The target is the acyl-coenzyme A thioesterase THEM4 from Mycobacteroides.

Target sequence: MTGQFEVLPELEGGPGVIHGGVMAAIFDELQGVLGIVTQLVAVTAHLEVDYRKPIPVGATVDLACAVEGRVGRKLYTTASARIGDQLVASSQGIFVIIDPDAHYGEGAARTLGISP

Starting minibinder sequence: MSREEYIRRLRREFIRLQRALLRALASIYYTIIKNDTNDDPESERLRRALRERIRMFEEMLRSGDDDPALAYFFFQ

Here is the predicted structure of the unmutated complex.
Amino acid sequence: MTGQFEVLPELEGGPGVIHGGVMAAIFDELQGVLGIVTQLVAVTAHLEVDYRKPIPVGATVDLACAVEGRVGRKLYTTASARIGDQLVASSQGIFVIIDPDAHYGEGAARTLGISP
Amino acid sequence: MSREEYIRRLRREFIRLQRALLRALASIYYTIIKNDTNDDPESERLRRALRERIRMFEEMLRSGDDDPALAYFFFQ
């Protein structure tokens, strides 16, 4: 699975480069989306991010991700970020398949929508 | 600068960050859909789900209010 985004100025962390936490959030979302392919609800149990090169504001970042394997309820995922052919960051994740009612409580989504 | 003014400034910057993150995620989803040309049922389910997420993000961005309740938690 491959996608891309442009680093908008608001995503800056250190001067002229993407915030490391923003990059982690993007990797978490990207790898979590792999759960949709399996029709399973999964939550992040572990996320590793390797920051290899600075990612400048204004860069176009190419993303790739995949499920590497499944052991019981755990999905093992990887992701990469490239600018052109250069690997600038990489990530590994463990996502746990859950029953959303058991994990968040019975009727979790409906309960949040009912009470302001 | 007063403490209240400083806190208001930080809140505005945080909302700007969240909105830019939503745009980046929408771009990612749009490009995933564009790049996935497979016709199998699994790929079609993925594209449908990602289109729905894009619609949700666009609705959140369209509010125009710098409302902290627009903060979206993608990390769960």

Every structure and every verdict on binding here comes from computation, not from measurement.

The first trial makes the replacements N35D/A49I/F75N/Q76N in the starting binder, which serves as the template until a variant improves on it. Binder N35 hydrogen-bonds to target T2, binder A49 rests on target I36, and the last two residues only graze the target. The result is a predicted loss. The new I49 keeps its partner, but D35 gives up the hydrogen bonds, a plausible cause that this combination cannot isolate.

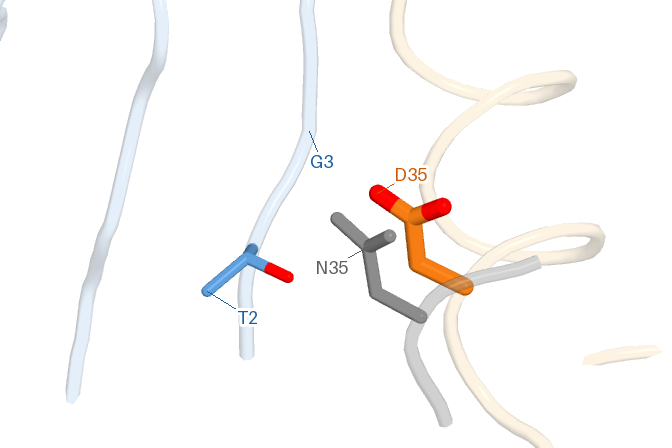
N35D is shown beside target T2 and G3, with the old side chain gray, the new one orange and the target residues blue. Throughout, dashed lines are the polar contacts of just the one model drawn; a bond that most other predictions lack is treated as absent in the text.

The second trial is L46W/F74R/F75R/Q76F. Binder L46, on helix 2, lies against target I36 and V37, while the C-terminal residues make only glancing contacts. Predicted binding is about the same, and the template stays. W46 meets target M1 and V37, suggesting that this nonpolar patch has room for a larger hydrophobic group.

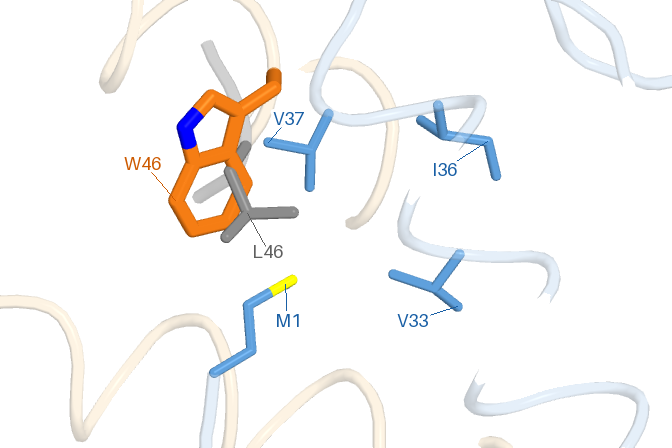
L46W is shown with target M1, V33, I36 and V37.

Q76N is next tried alone, shortening a terminal glutamine that brushes target V43 and Y104. It makes no appreciable difference in silico. The asparagine still skims target Y104, and by itself is unlikely to explain the first trial's loss.

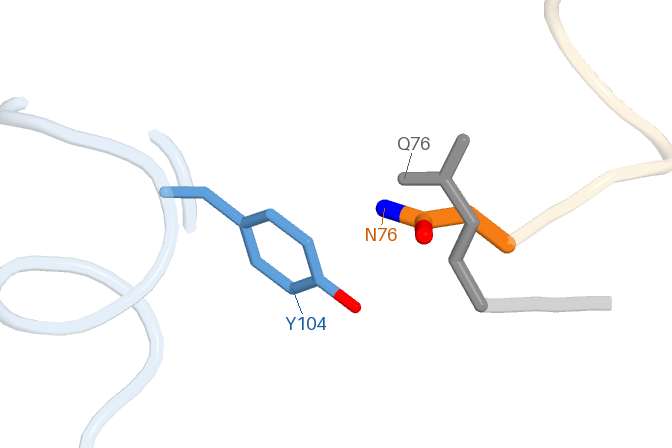
Q76N appears beside target Y104.

R16K/A20M alters helix 1, where R16 grazes target E10 and A20 nestles among target L8, E10 and L11. This variant is predicted to bind more weakly. M20 retains only target E10, and neighboring contacts shift, with binder L17 leaving target L11 and binder L21 leaving target I26. Methionine may be too bulky for the space that alanine fills.

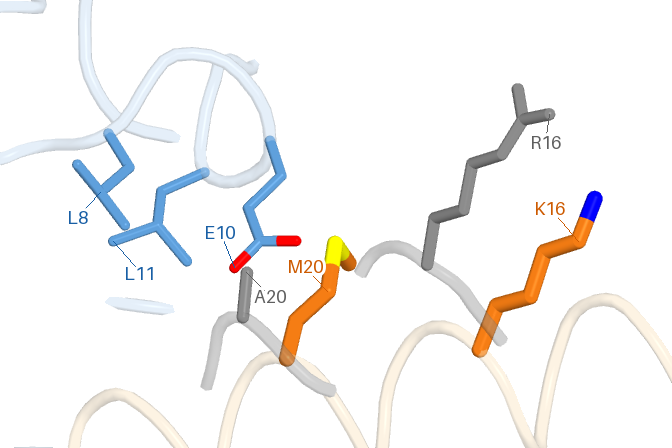
A20M and R16K are shown with target L8, E10 and L11.

The fifth trial combines Y29Q/I32L/L46K/R53Q. Binder Y29 and R53 both engage target E29, by a hydrogen bond and a salt bridge respectively; I32 touches target M1, and L46 covers target I36 and V37. A large predicted loss follows. Q29 preserves the hydrogen bond and L32 spreads its contacts, but the tyrosine's packing and the salt bridge vanish, and K46 trades its nonpolar partners for the backbone of target L34. Any of these losses could contribute.

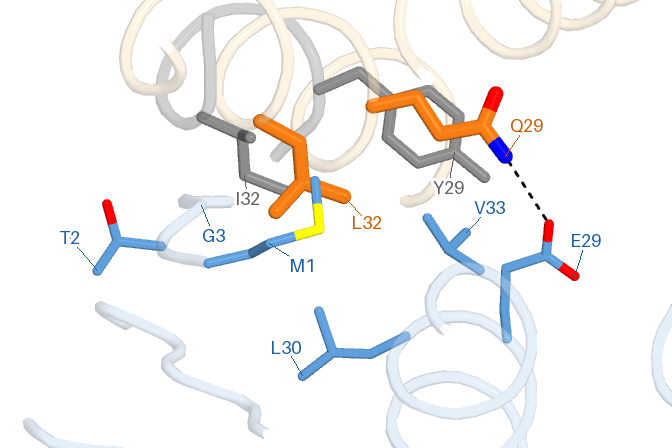
I32L and Y29Q are shown with target M1, T2, G3, E29, L30 and V33.

In I28H/F75K, the outgoing isoleucine sits against target F5 and L63 and shares a backbone hydrogen bond with target Q4, while the phenylalanine skims target A25. The pair underperforms severely in silico. No reliable bound arrangement emerges, so new contacts cannot be read. A polar ring in a hydrophobic site is the likelier culprit, since an earlier variant tolerates positive charge at binder position 75.

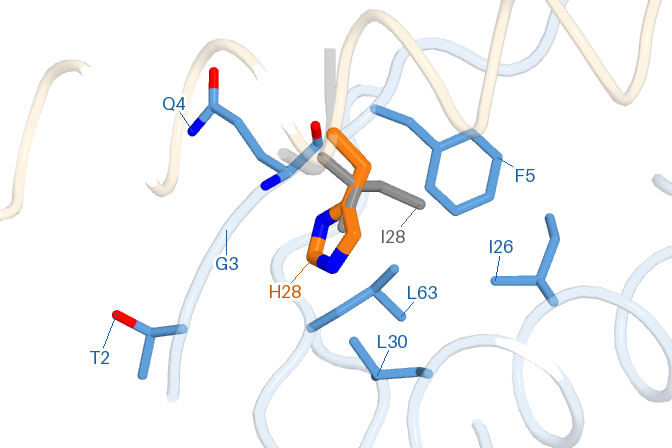
I28H is shown among target Q4, F5, I26, L30 and L63.

F75W enlarges the helix 3 ring that lightly touches target A25. The prediction is essentially unchanged, and the replacement is not kept. Tryptophan finds no lasting partner, as might be expected at the edge of an interface.

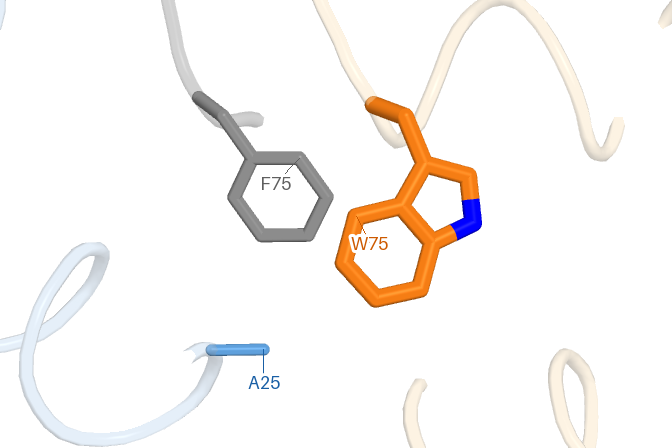
F75W is shown near target A25, with the old binder laid onto the new pose.

A24E/Q76M replaces an alanine lying against target F5 and the glutamine near target V43 and Y104. Neither a gain nor a loss is predicted. Binder E24 reaches target L8 and L11, M76 meets target L112, and binder R23 forms a salt bridge with target E10. However, binder S27 and I28 lose their hydrogen bonds to target Q4, so the changes may cancel.

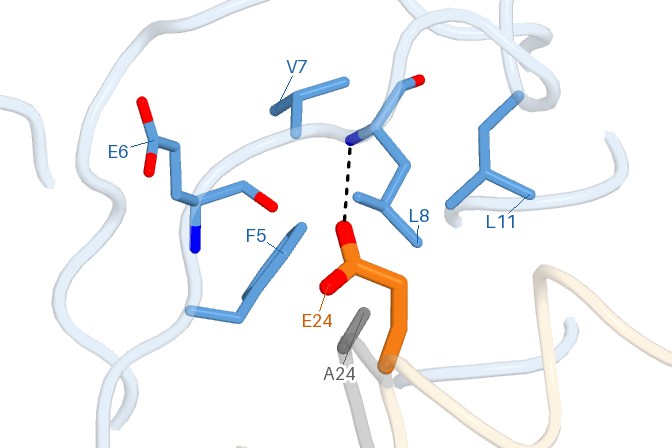
A24E is shown with target F5, E6, V7, L8 and L11.

F74A removes a helix 3 ring in faint contact with target D28 and E29. The variant ties with the template in silico. Alanine makes no stable contact, and the ring apparently contributes little.

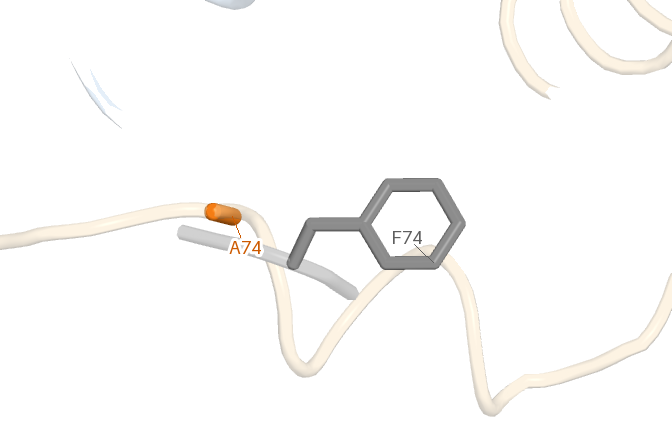
F74A is shown with the old binder laid onto the new pose and no target residue close enough to draw.

The tenth trial, L17R, changes a helix 1 leucine that leans on target L11. It brings a predicted gain and becomes the template. The arginine lies against target V22. Its long side chain may supply nonpolar contact while leaving the charge in water, but no salt bridge appears, and the contacts do not fully explain the gain.

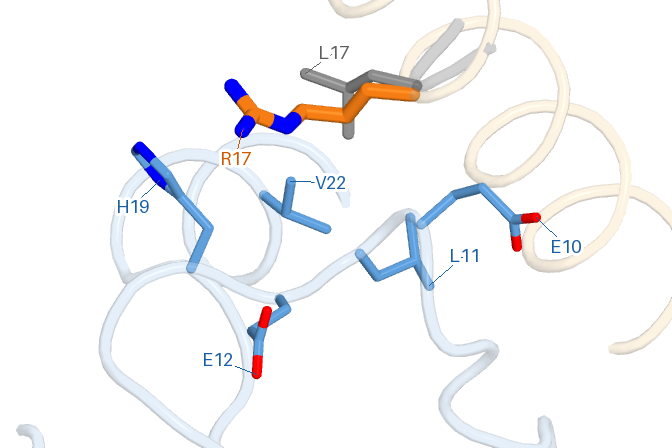
L17R is shown with target E10, L11, E12, H19 and V22.

Y29H/F73E follows on this template. Binder Y29 hydrogen-bonds to target E29 and covers target V33, while F73 grazes the same glutamate. Together the replacements are expected to hurt. H29 keeps the hydrogen bond but leaves target V33, and E73 has no lasting contact. A new carboxylate near the target's glutamate may be repelled.

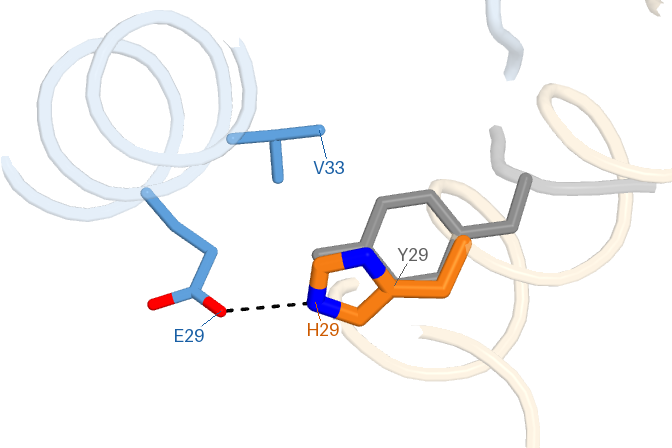
Y29H is shown beside target E29 and V33.

Y29H is then made alone, replacing the same tyrosine against target E29 and V33. Predicted binding holds level, and the template keeps its tyrosine. Histidine now preserves both the hydrogen bond and the packing, so another polar ring seems able to serve. The preceding loss therefore points to F73E, alone or in combination with the histidine.

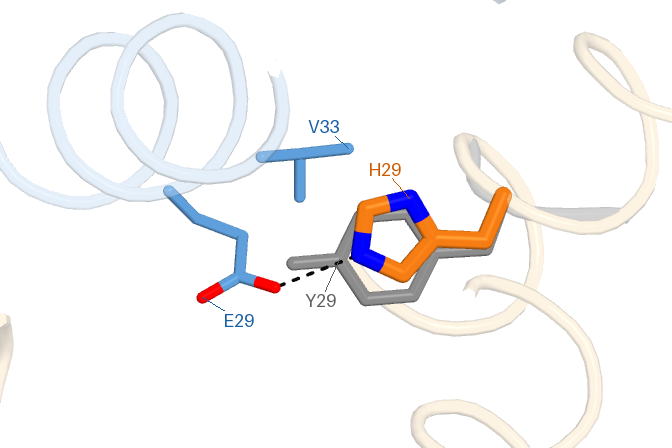
The single replacement Y29H is shown with target E29 and V33.

Y29H/I32T/A49V/E58R joins that histidine to replacements at I32, which touches target M1, A49, which touches target I36, and E58, which has no regular partner. The variant is predicted to bind far more weakly. Its placement on the target is too uncertain to reveal a cause, though Y29H by itself does not account for the loss.

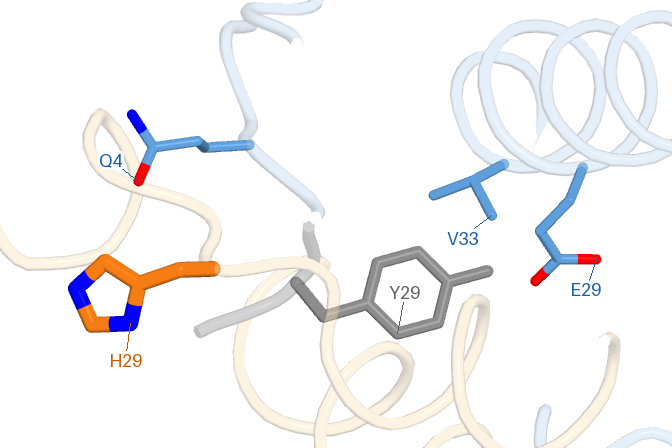
Y29H is shown with target Q4, E29 and V33.

R45E/L70V reverses a helix 2 charge beside target Q39 and trims a helix 3 leucine outside the interface. The computed outcome is neutral. E45 still contacts target Q39, suggesting that this contact does not depend on the sign of the charge.

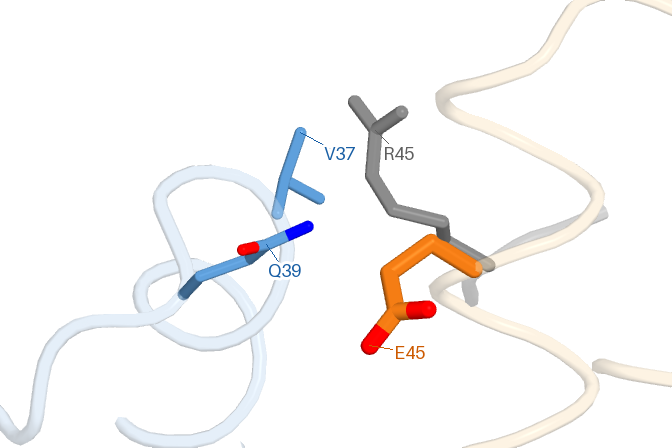
R45E is shown beside target V37 and Q39.

The fifteenth trial is A20V/S27T/Y29R/R53H. Binder A20 fits against target L8 and L11, S27 hydrogen-bonds to the backbone of target Q4, and binder Y29 and R53 hold target E29. The predicted loss is large, leaving no dependable model of the complex. Crowding at position 20 and disturbing both partners of the glutamate each echo earlier losses, but cannot be separated here.

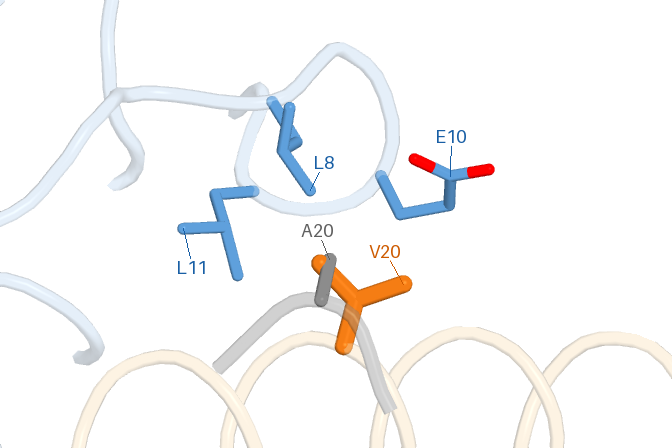
A20V is shown with target L8, E10 and L11.

S27L/L46N exchanges the serine bonded to target Q4 and a leucine that, in this template, touches target M1 and V37. The pair underperforms in silico. L27 stays against target F5 without the hydrogen bond, and N46 retains only target V37. Because the eighth trial loses the serine's bond without a net penalty, reduced hydrophobic contact at position 46 may be the greater cost.

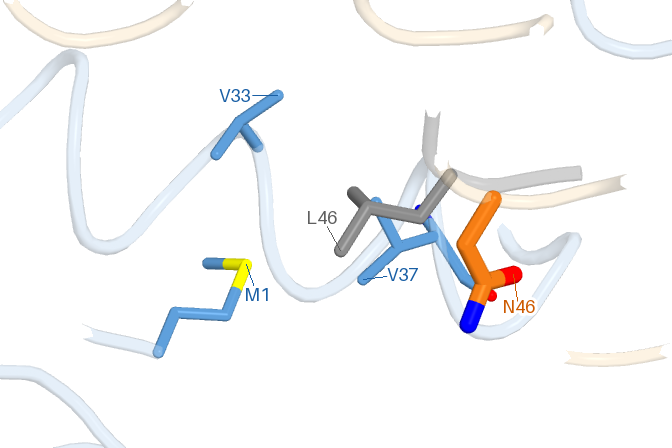
L46N is shown with target M1, V33 and V37.

I32T/A69I changes the isoleucine against target M1 and a helix 3 alanine with no persistent target contact. The variant is predicted to bind more tightly, and both replacements enter the template. T32 keeps target M1 and adds a hydrogen bond to the backbone of target T2. Binder I28 also gains target G3 and L30, and binder Y29 gains target M1. The smaller, polar threonine may let helix 1 settle closer, although A69I could contribute, and the thirteenth trial shows that I32T does not guarantee a gain.

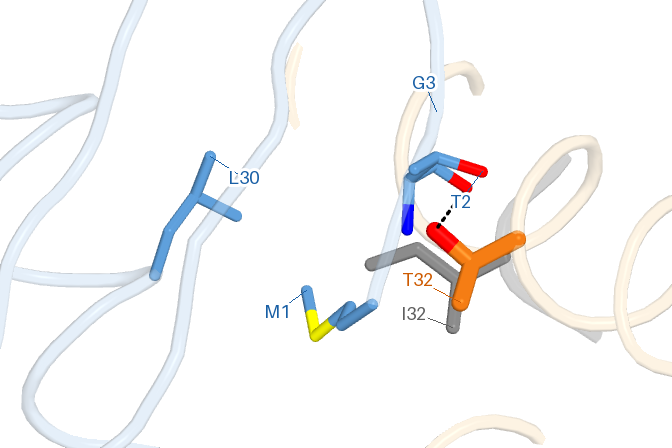
I32T is shown with target M1, T2, G3 and L30.

In I7E/L10E/A49V/P68L, only A49 starts with a steady partner, target I36. The set is expected to help and is carried forward whole. V49 spans target I36 and V37, binder R17 adds target H19, and binder L46 regains target M1. Valine may fill the nonpolar patch better, but enlarging position 49 also accompanies two earlier losses. The other replacements, still without target contacts, may act indirectly.

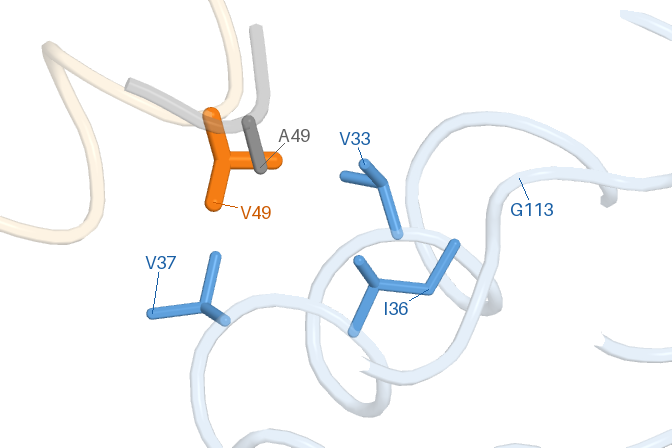
A49V is shown with target V33, I36, V37 and G113.

R16E/L21V/R45Q/F75Y replaces residues that respectively graze target E10 and rest on target I26, V37 and L112. Predicted binding scarcely moves, so the template stands. V21 shifts to target V22, while Q45 and Y75 keep their partners. Binder S27 loses its hold on target Q4 and F5, perhaps offset by new contacts from helix 2.

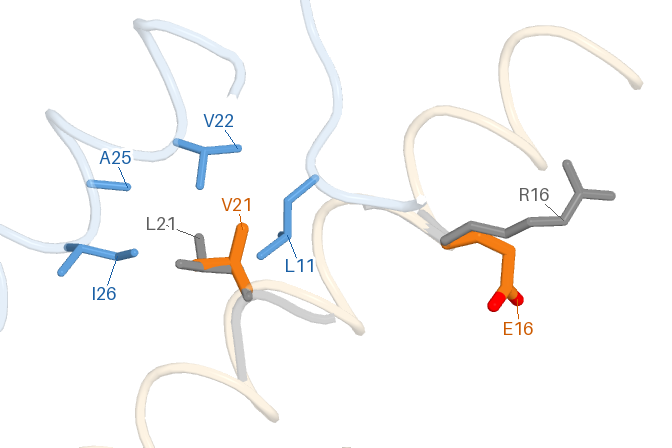
L21V and R16E are shown with target L11, V22, A25 and I26.

The best design overall is that of the eighteenth trial. It carries I7E/L10E/L17R/I32T/A49V/P68L/A69I, has a confidently modelled interface, and far outperforms the starting binder in silico.

Final sequence: MSREEYERRERREFIRRQRALLRALASIYYTTIKNDTNDDPESERLRRVLRERIRMFEEMLRSGDDDLILAYFFFQ

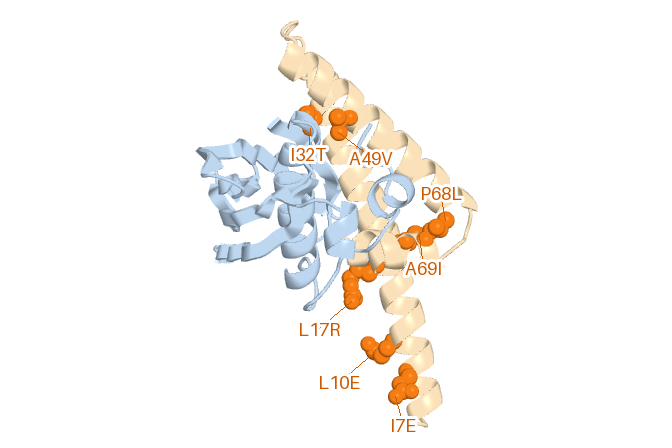
The final complex is shown with the target pale blue, the binder pale orange and the side chains that differ from the start as orange spheres.

The predictions favor a binder whose first helix combines nonpolar packing with hydrogen bonds to the target's N-terminal strand. Binder S27, I28 and T31 bond to the backbone of target Q4, and T32 to that of target T2. Position 28 appears to need a hydrophobic side chain for target F5, L30 and L63, and position 20 a small one beside target L11. Arginine at 17, against target L11, H19 and V22, is the only replacement that yields a predicted gain when tried alone.

On helix 2, the predictions favor hydrophobic residues at 46, 49 and 50 over target V33, I36 and V37. Target E29 is best served by a hydrogen-bonding ring at binder position 29 and arginine at 53, joined in the final model by binder Y72 and Q76. Binder positions 45 and 74 to 76 tolerate varied chemistry. The choices to avoid, all inferred from combined replacements, are bulk at 20, polar side chains at 28 or 46, acids at 35 or 73, and removal of the ring at 29 together with the arginine at 53.